# Designing a minibinder for DinB

The target is damage-inducible protein DinB, from Bacteroidota: MSPPVGENAYFQHVCQPVFNSAPFMDITIVIRQYAEYDRWASTRIADRLAREPDGLLDTPLQSSFPSLRATLMHVRNAHAAWFQRMSGIPQQWPAEPSDELGTFLKHVNVMCGYATTLPLEALMGDATYTDLKGNAHTTPRWQPLMHCFNHGSYHRGQIVSMMRQLGLDDIPATDLVVYQRLLKKGGA

The starting design is an 88-residue minibinder: GDDAEEEERELRYQMMALEALIELFDESIKRILRAYKSSDDPEEREQLLDQIPTIEAQKEHALAVLDDVRARFEDVEEEDEEDEDEFD

Binder helix 1 lies across target Phe83, Val110, Gly113 and Tyr114 and reaches the target loop around Ile89 and Pro90. Helix 2 meets that loop and target Ser87 and Thr117.

All structures and outcomes here are computed predictions, not assay measurements. Each variant mutates the best binder so far, the incumbent, and is compared with it.

## 1. Positions 17 and 61

What happens with leucine in place of Ala17 and phenylalanine in place of His61? Ala17 grazes target Asn109 and Gly113; His61 hydrogen-bonds to the backbone of target Thr117.

Result: The variant is a far poorer predicted binder. Leu17 packs against target Arg39, Asn109 and Cys112, while Phe61 trades Thr117 for target Pro119. Crowding at 17 or the lost hydrogen bond could be responsible.

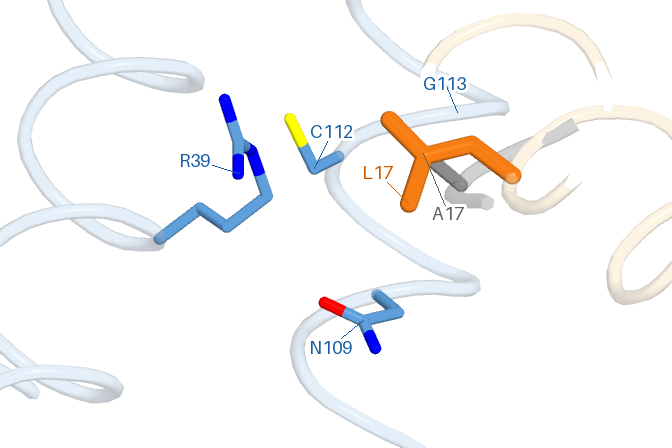
Leucine in place of Ala17, old side chain gray and new orange, with target Arg39, Asn109, Cys112 and Gly113 in blue. Dashes in these pictures mark polar contacts in a single prediction; some don't hold up in repeat predictions, and the text doesn't count them.

## 2. Positions 18 and 31

How do methionine in place of Leu18 and asparagine in place of Arg31 fare? Leu18 brushes target Gly113 and Thr117; Arg31 hydrogen-bonds to target Gln92 and the Pro90 backbone.

Result: The pair is expected to reduce affinity sharply. Met18 settles against Gly113 and Thr117, but Asn31 has no lasting contact, and binder Gln51 leaves Pro90. Asparagine, a weak helix former, may unsettle this end of the interface.

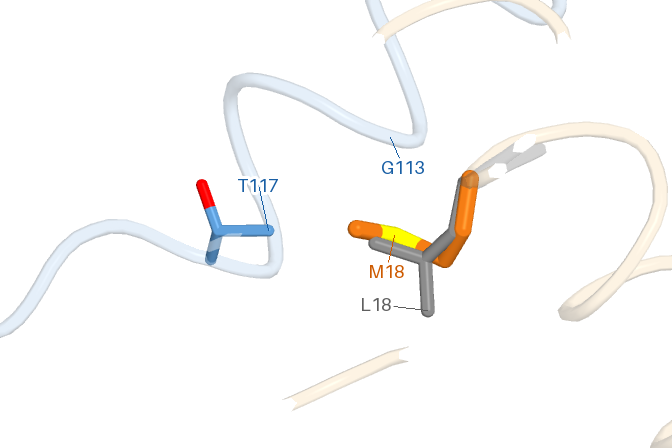
Methionine in place of Leu18, beside target Gly113 and Thr117.

## 3. Positions 6 and 17

What about serine in place of both Glu6 and Ala17? Glu6 has no stable target contact, and Ala17 only skims the surface.

Result: This variant is more likely to bind, by the model, and becomes the incumbent. Ser6 hydrogen-bonds to the backbone of target Gly186, and Ser17 rests on target Cys112, probably adding contact without crowding. Either mutation could account for the gain.

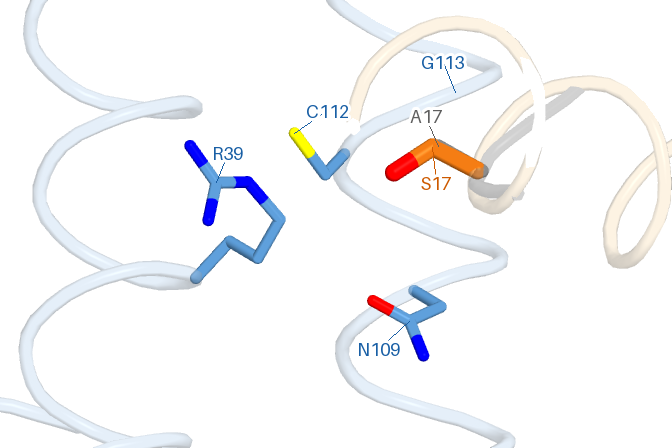
Serine in place of Ala17, near target Arg39, Asn109, Cys112 and Gly113.

## 4. Positions 13 and 17

What follows from proline in place of Tyr13 and glutamate in place of Ser17? The old residues lie against target Arg39 and Cys112, respectively.

Result: The variant is far inferior by the score, with no reliably modelled complex. Proline probably disrupts helix 1, and glutamate may be too large for position 17.

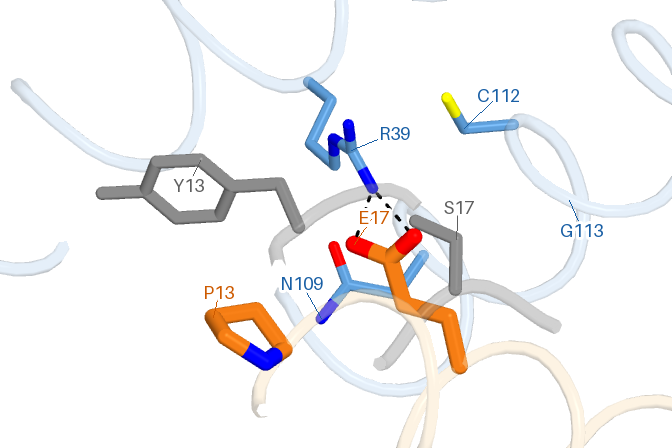
Glutamate in place of Ser17 and proline in place of Tyr13, near target Arg39, Asn109, Cys112 and Gly113.

## 5. Positions 21 and 65

How does the binder take tyrosine in place of Leu21 and isoleucine in place of Val65? Leu21 nestles among target Phe83, Gly113 and Tyr114; Val65 touches target Thr117.

Result: It is much less likely to bind, by the model, and its placement is uncertain. Tyrosine's ring and hydroxyl may not fit leucine's hydrophobic niche, though Ile65 could contribute.

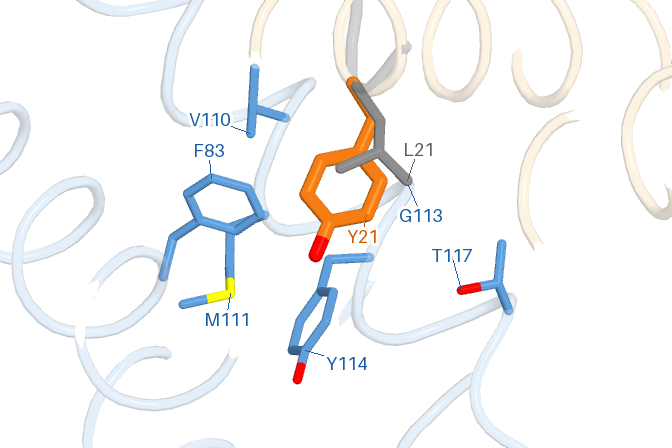
Tyrosine in place of Leu21, overlaid on the earlier pose, with target Phe83, Gly113, Tyr114 and neighbors.

## 6. Positions 3 and 20

What do asparagine in place of Asp3 and valine in place of Ala20 do? Asp3 makes no steady contact; Ala20 sits against target Asn109 and Val110.

Result: They are expected to reduce affinity greatly. Asn3 stays free, Val20 keeps only Val110, and binder Ser17 loses target Cys112. The branched valine plausibly pushes the helix away.

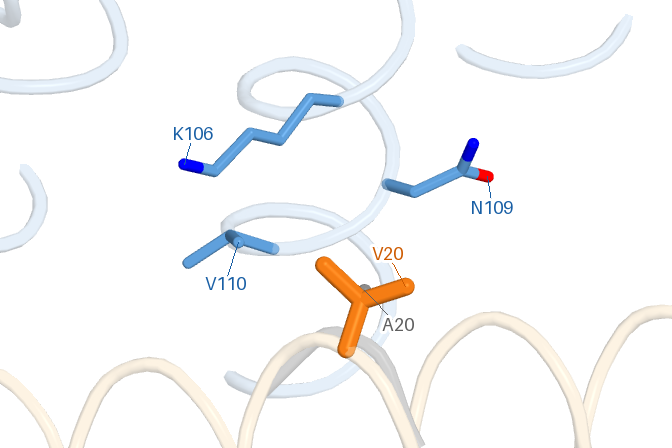
Valine in place of Ala20, beside target Lys106, Asn109 and Val110.

## 7. Positions 9 and 51

What comes of lysine in place of Arg9 and aspartate in place of Gln51? Arg9 grazes target Ala188; Gln51 leans on target Pro90.

Result: The variant is comparable by the score, so the incumbent stays. Lys9 loses touch, Asp51 only brushes Pro90, and binder Ser6 loses its hydrogen bond to target Gly186. These contacts appear to matter little.

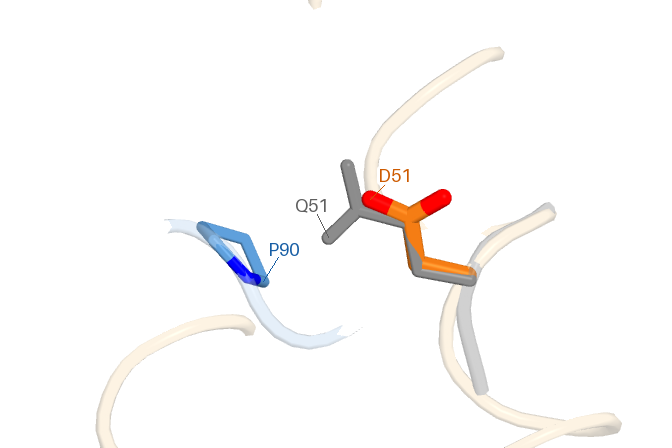
Aspartate in place of Gln51, beside target Pro90.

## 8. Positions 9 and 25

What is the effect of tyrosine in place of Arg9 and isoleucine in place of Phe25? Arg9 skims target Ala188; Phe25 packs against target Phe83 and Ile89.

Result: A much poorer predicted binder emerges. Tyr9 rests on Ala188, but Ile25 loses Ile89 and scarcely reaches Phe83. Binder Gln58's hydrogen bond moves from the backbone of target Ser87 to its side chain. Isoleucine probably cannot cover the surface that the aromatic ring does.

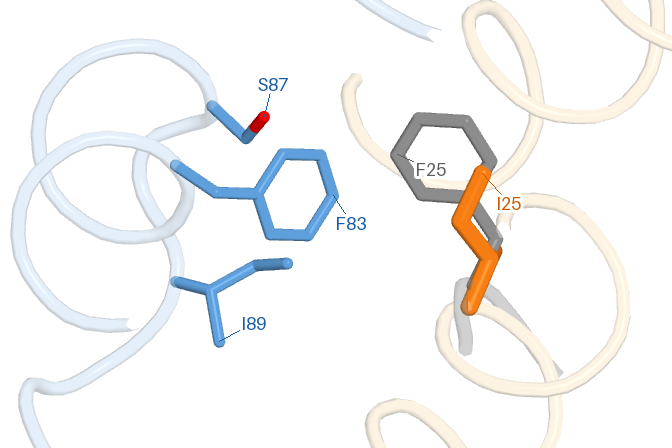
Isoleucine in place of Phe25, near target Phe83, Ser87 and Ile89.

## 9. Positions 21 and 31

How do glutamine in place of Leu21 and tryptophan in place of Arg31 compare? Leu21 contacts target Phe83, Gly113 and Tyr114; Arg31 bonds to target Pro90 and Gln92.

Result: Binding is far less likely, by the model, which finds no dependable arrangement. Burying a polar amide at 21 is a likely cost, though the bulky Trp31 may add to it.

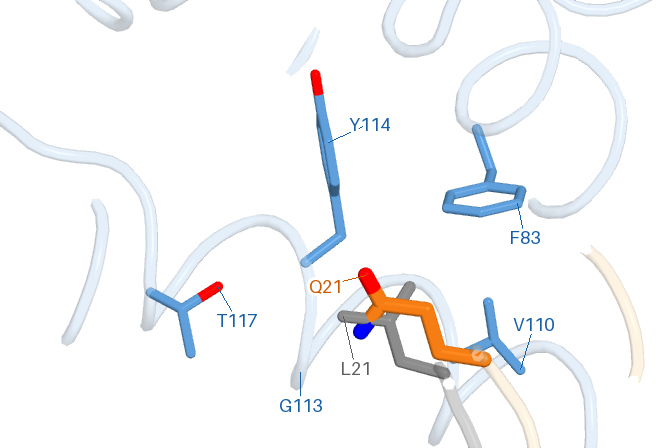
Glutamine in place of Leu21, among target Phe83, Val110, Gly113, Tyr114 and Thr117.

## 10. Positions 25 and 58

What happens with aspartate in place of Phe25 and glutamate in place of Gln58? Phe25 covers target Phe83 and Ile89; Gln58 hydrogen-bonds to the backbone of target Ser87.

Result: The variant is greatly inferior by the score and cannot be placed with confidence. Aspartate would put charge against a hydrophobic surface, and glutamate lacks glutamine's hydrogen-bond donor; either may be costly.

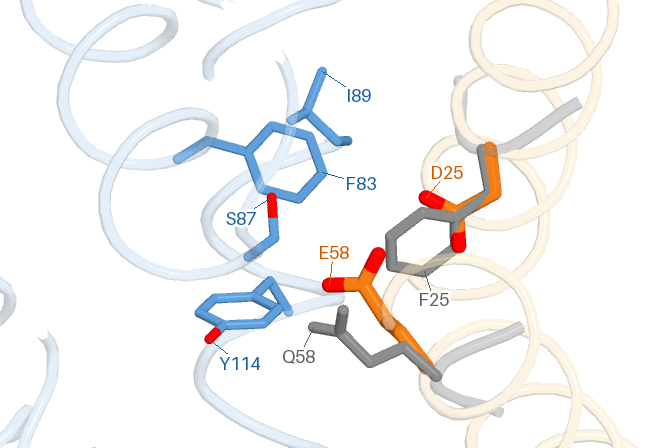
Glutamate in place of Gln58 and aspartate in place of Phe25, overlaid on the earlier pose, with target Phe83, Ser87, Ile89 and Tyr114.

## 11. Positions 18 and 31

What about lysine in place of Leu18, with asparagine in place of Arg31? Leu18 lightly touches target Gly113 and Thr117; Arg31 reaches target Pro90 and Gln92.

Result: Predicted affinity falls steeply, and no trustworthy complex forms. Asn31 again accompanies a large loss, although charge at 18 could also be unwelcome.

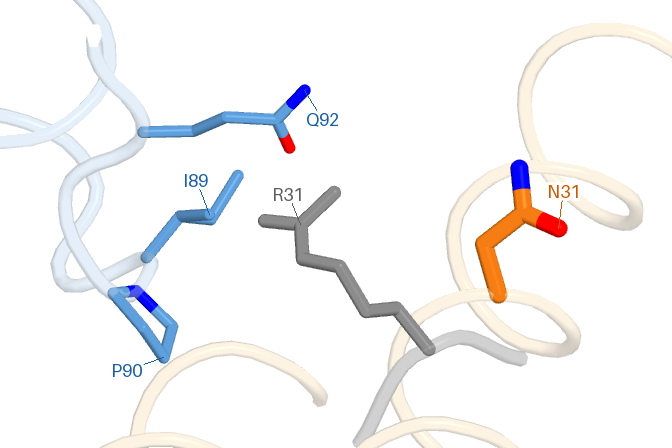
Asparagine in place of Arg31, overlaid on the earlier pose, with target Ile89, Pro90 and Gln92.

## 12. Positions 6 and 24

How do isoleucine in place of Ser6 and alanine in place of Leu24 fare? Ser6 hydrogen-bonds to target Gly186; Leu24 packs against target Phe83 and Val110.

Result: The variant is a better predicted binder and the new incumbent. Ile6 touches Gly186 without the hydrogen bond, and Ala24 keeps both of leucine's partners. Alanine may let the helix sit closer, but the mutations are not tested separately.

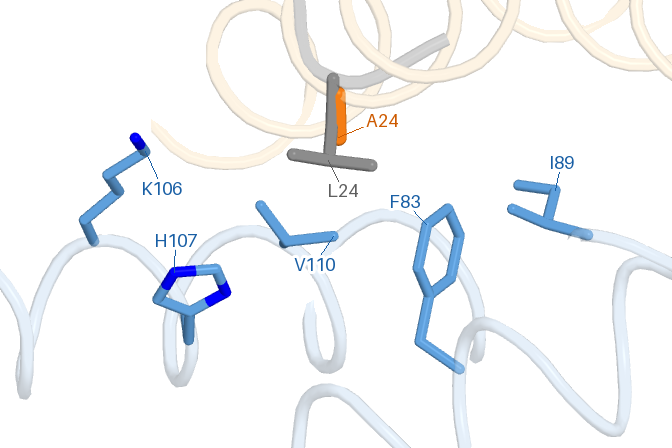
Alanine in place of Leu24, near target Phe83, Ile89, Lys106, His107 and Val110.

## 13. Positions 21 and 25

What follows from glutamate in place of Leu21 and glycine in place of Phe25? Both old residues contact target Phe83; Leu21 also meets target Gly113 and Tyr114, and Phe25 target Ile89.

Result: The mutations are expected to reduce affinity drastically, leaving the binder's position unresolved. Adding charge and removing a ring probably dismantles the hydrophobic center.

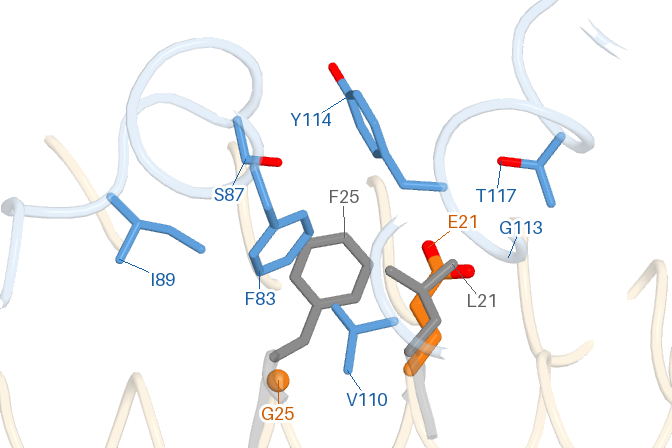
Glutamate in place of Leu21 and glycine in place of Phe25, overlaid on the earlier pose, with target Phe83, Ile89, Tyr114 and neighbors.

## 14. Positions 23 and 51

What do aspartate in place of Glu23 and methionine in place of Gln51 do? Glu23 has no steady partner; Gln51 touches target Pro90.

Result: The variant is about as likely to bind, by the model, and is not kept. Asp23 stays free and Met51 retains Pro90, suggesting that position 51 accepts varied chemistry.

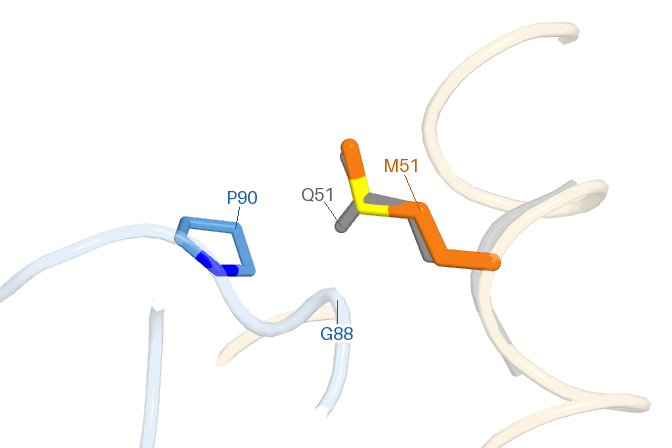
Methionine in place of Gln51, beside target Gly88 and Pro90.

## 15. Positions 18 and 31

What comes of isoleucine in place of Leu18 and glutamate in place of Arg31? Leu18 grazes target Gly113 and Thr117; Arg31 hydrogen-bonds to target Pro90 and Gln92.

Result: Predicted binding is essentially unchanged, and the incumbent remains. Ile18 packs against Thr117, while Glu31 holds no contact. Arginine's bonds therefore seem dispensable, unless Ile18 compensates. Contacts alone do not explain why the Asn31 variants fare so differently.

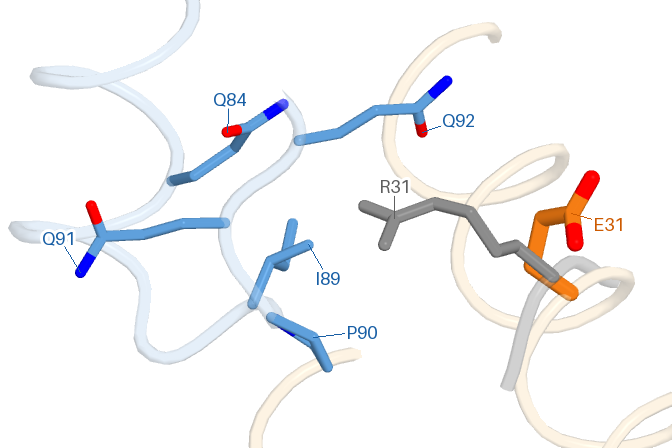
Glutamate in place of Arg31, near target Gln84, Ile89, Pro90, Gln91 and Gln92.

## 16. Positions 28 and 31

How do alanine in place of Ser28 and lysine in place of Arg31 compare? Ser28 rests on target Ile89; Arg31 bonds to target Pro90 and Gln92.

Result: The two designs are about level by the score, so neither mutation is kept. Ala28 retains Ile89 and Lys31 bonds to Gln92, though binder His61 no longer packs against target Thr117. These similar side chains apparently preserve enough of the fit.

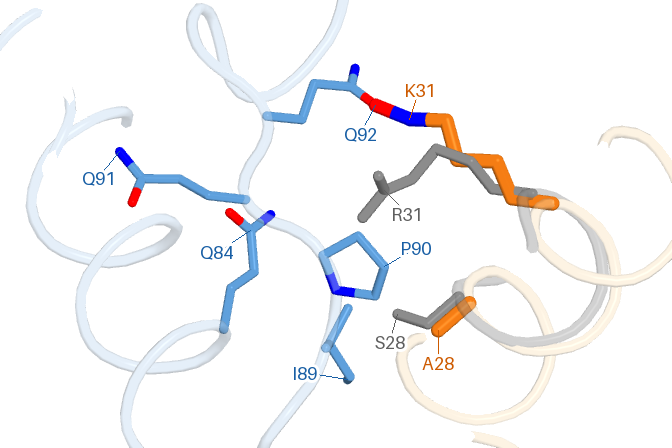
Lysine in place of Arg31 and alanine in place of Ser28, near target Gln84, Ile89, Pro90, Gln91 and Gln92.

## The final design

The best design overall is variant 12: GDDAEIEERELRYQMMSLEALIEAFDESIKRILRAYKSSDDPEEREQLLDQIPTIEAQKEHALAVLDDVRARFEDVEEEDEEDEDEFD

It carries isoleucine in place of Glu6, serine in place of Ala17 and alanine in place of Leu24. It is a far better predicted binder than the starting design, with a confidently modelled interface.

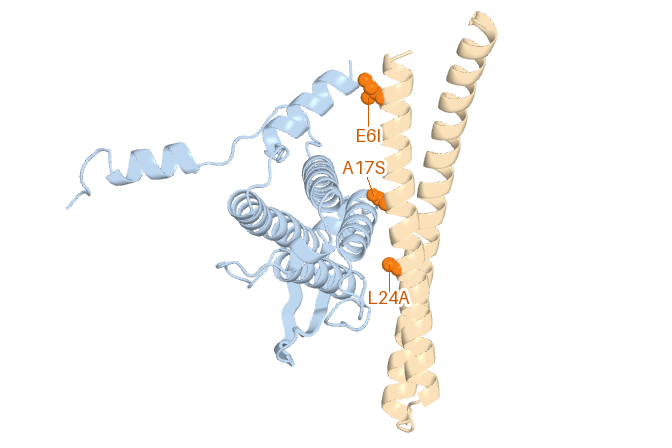
The final complex, target pale blue and binder pale orange, with side chains that differ from the start as orange spheres.

## What DinB wants from a binder

Since mutations come in pairs, individual preferences are inferred. The predictions favor a hydrophobic center: binder Leu21 against target Phe83, Gly113 and Tyr114, and aromatic Phe25 against target Phe83 and Ile89. They favor small residues at binder positions 17, 20 and 24, facing target Cys112, Asn109 and Val110.

Around this center, the best design sets Ile6 on target Gly186 and Tyr13 on target Arg39, and Glu27 forms a salt bridge with target Lys106. Gln58 and His61 hydrogen-bond to the target backbone at Ser87 and Thr117. Binder position 51 appears tolerant, and 31 accepts arginine, lysine or glutamate in the combinations tried.

The predictions argue against polar or oversized residues at 21, losing the ring at 25, added bulk at 17 or 20, proline at 13 and asparagine at 31.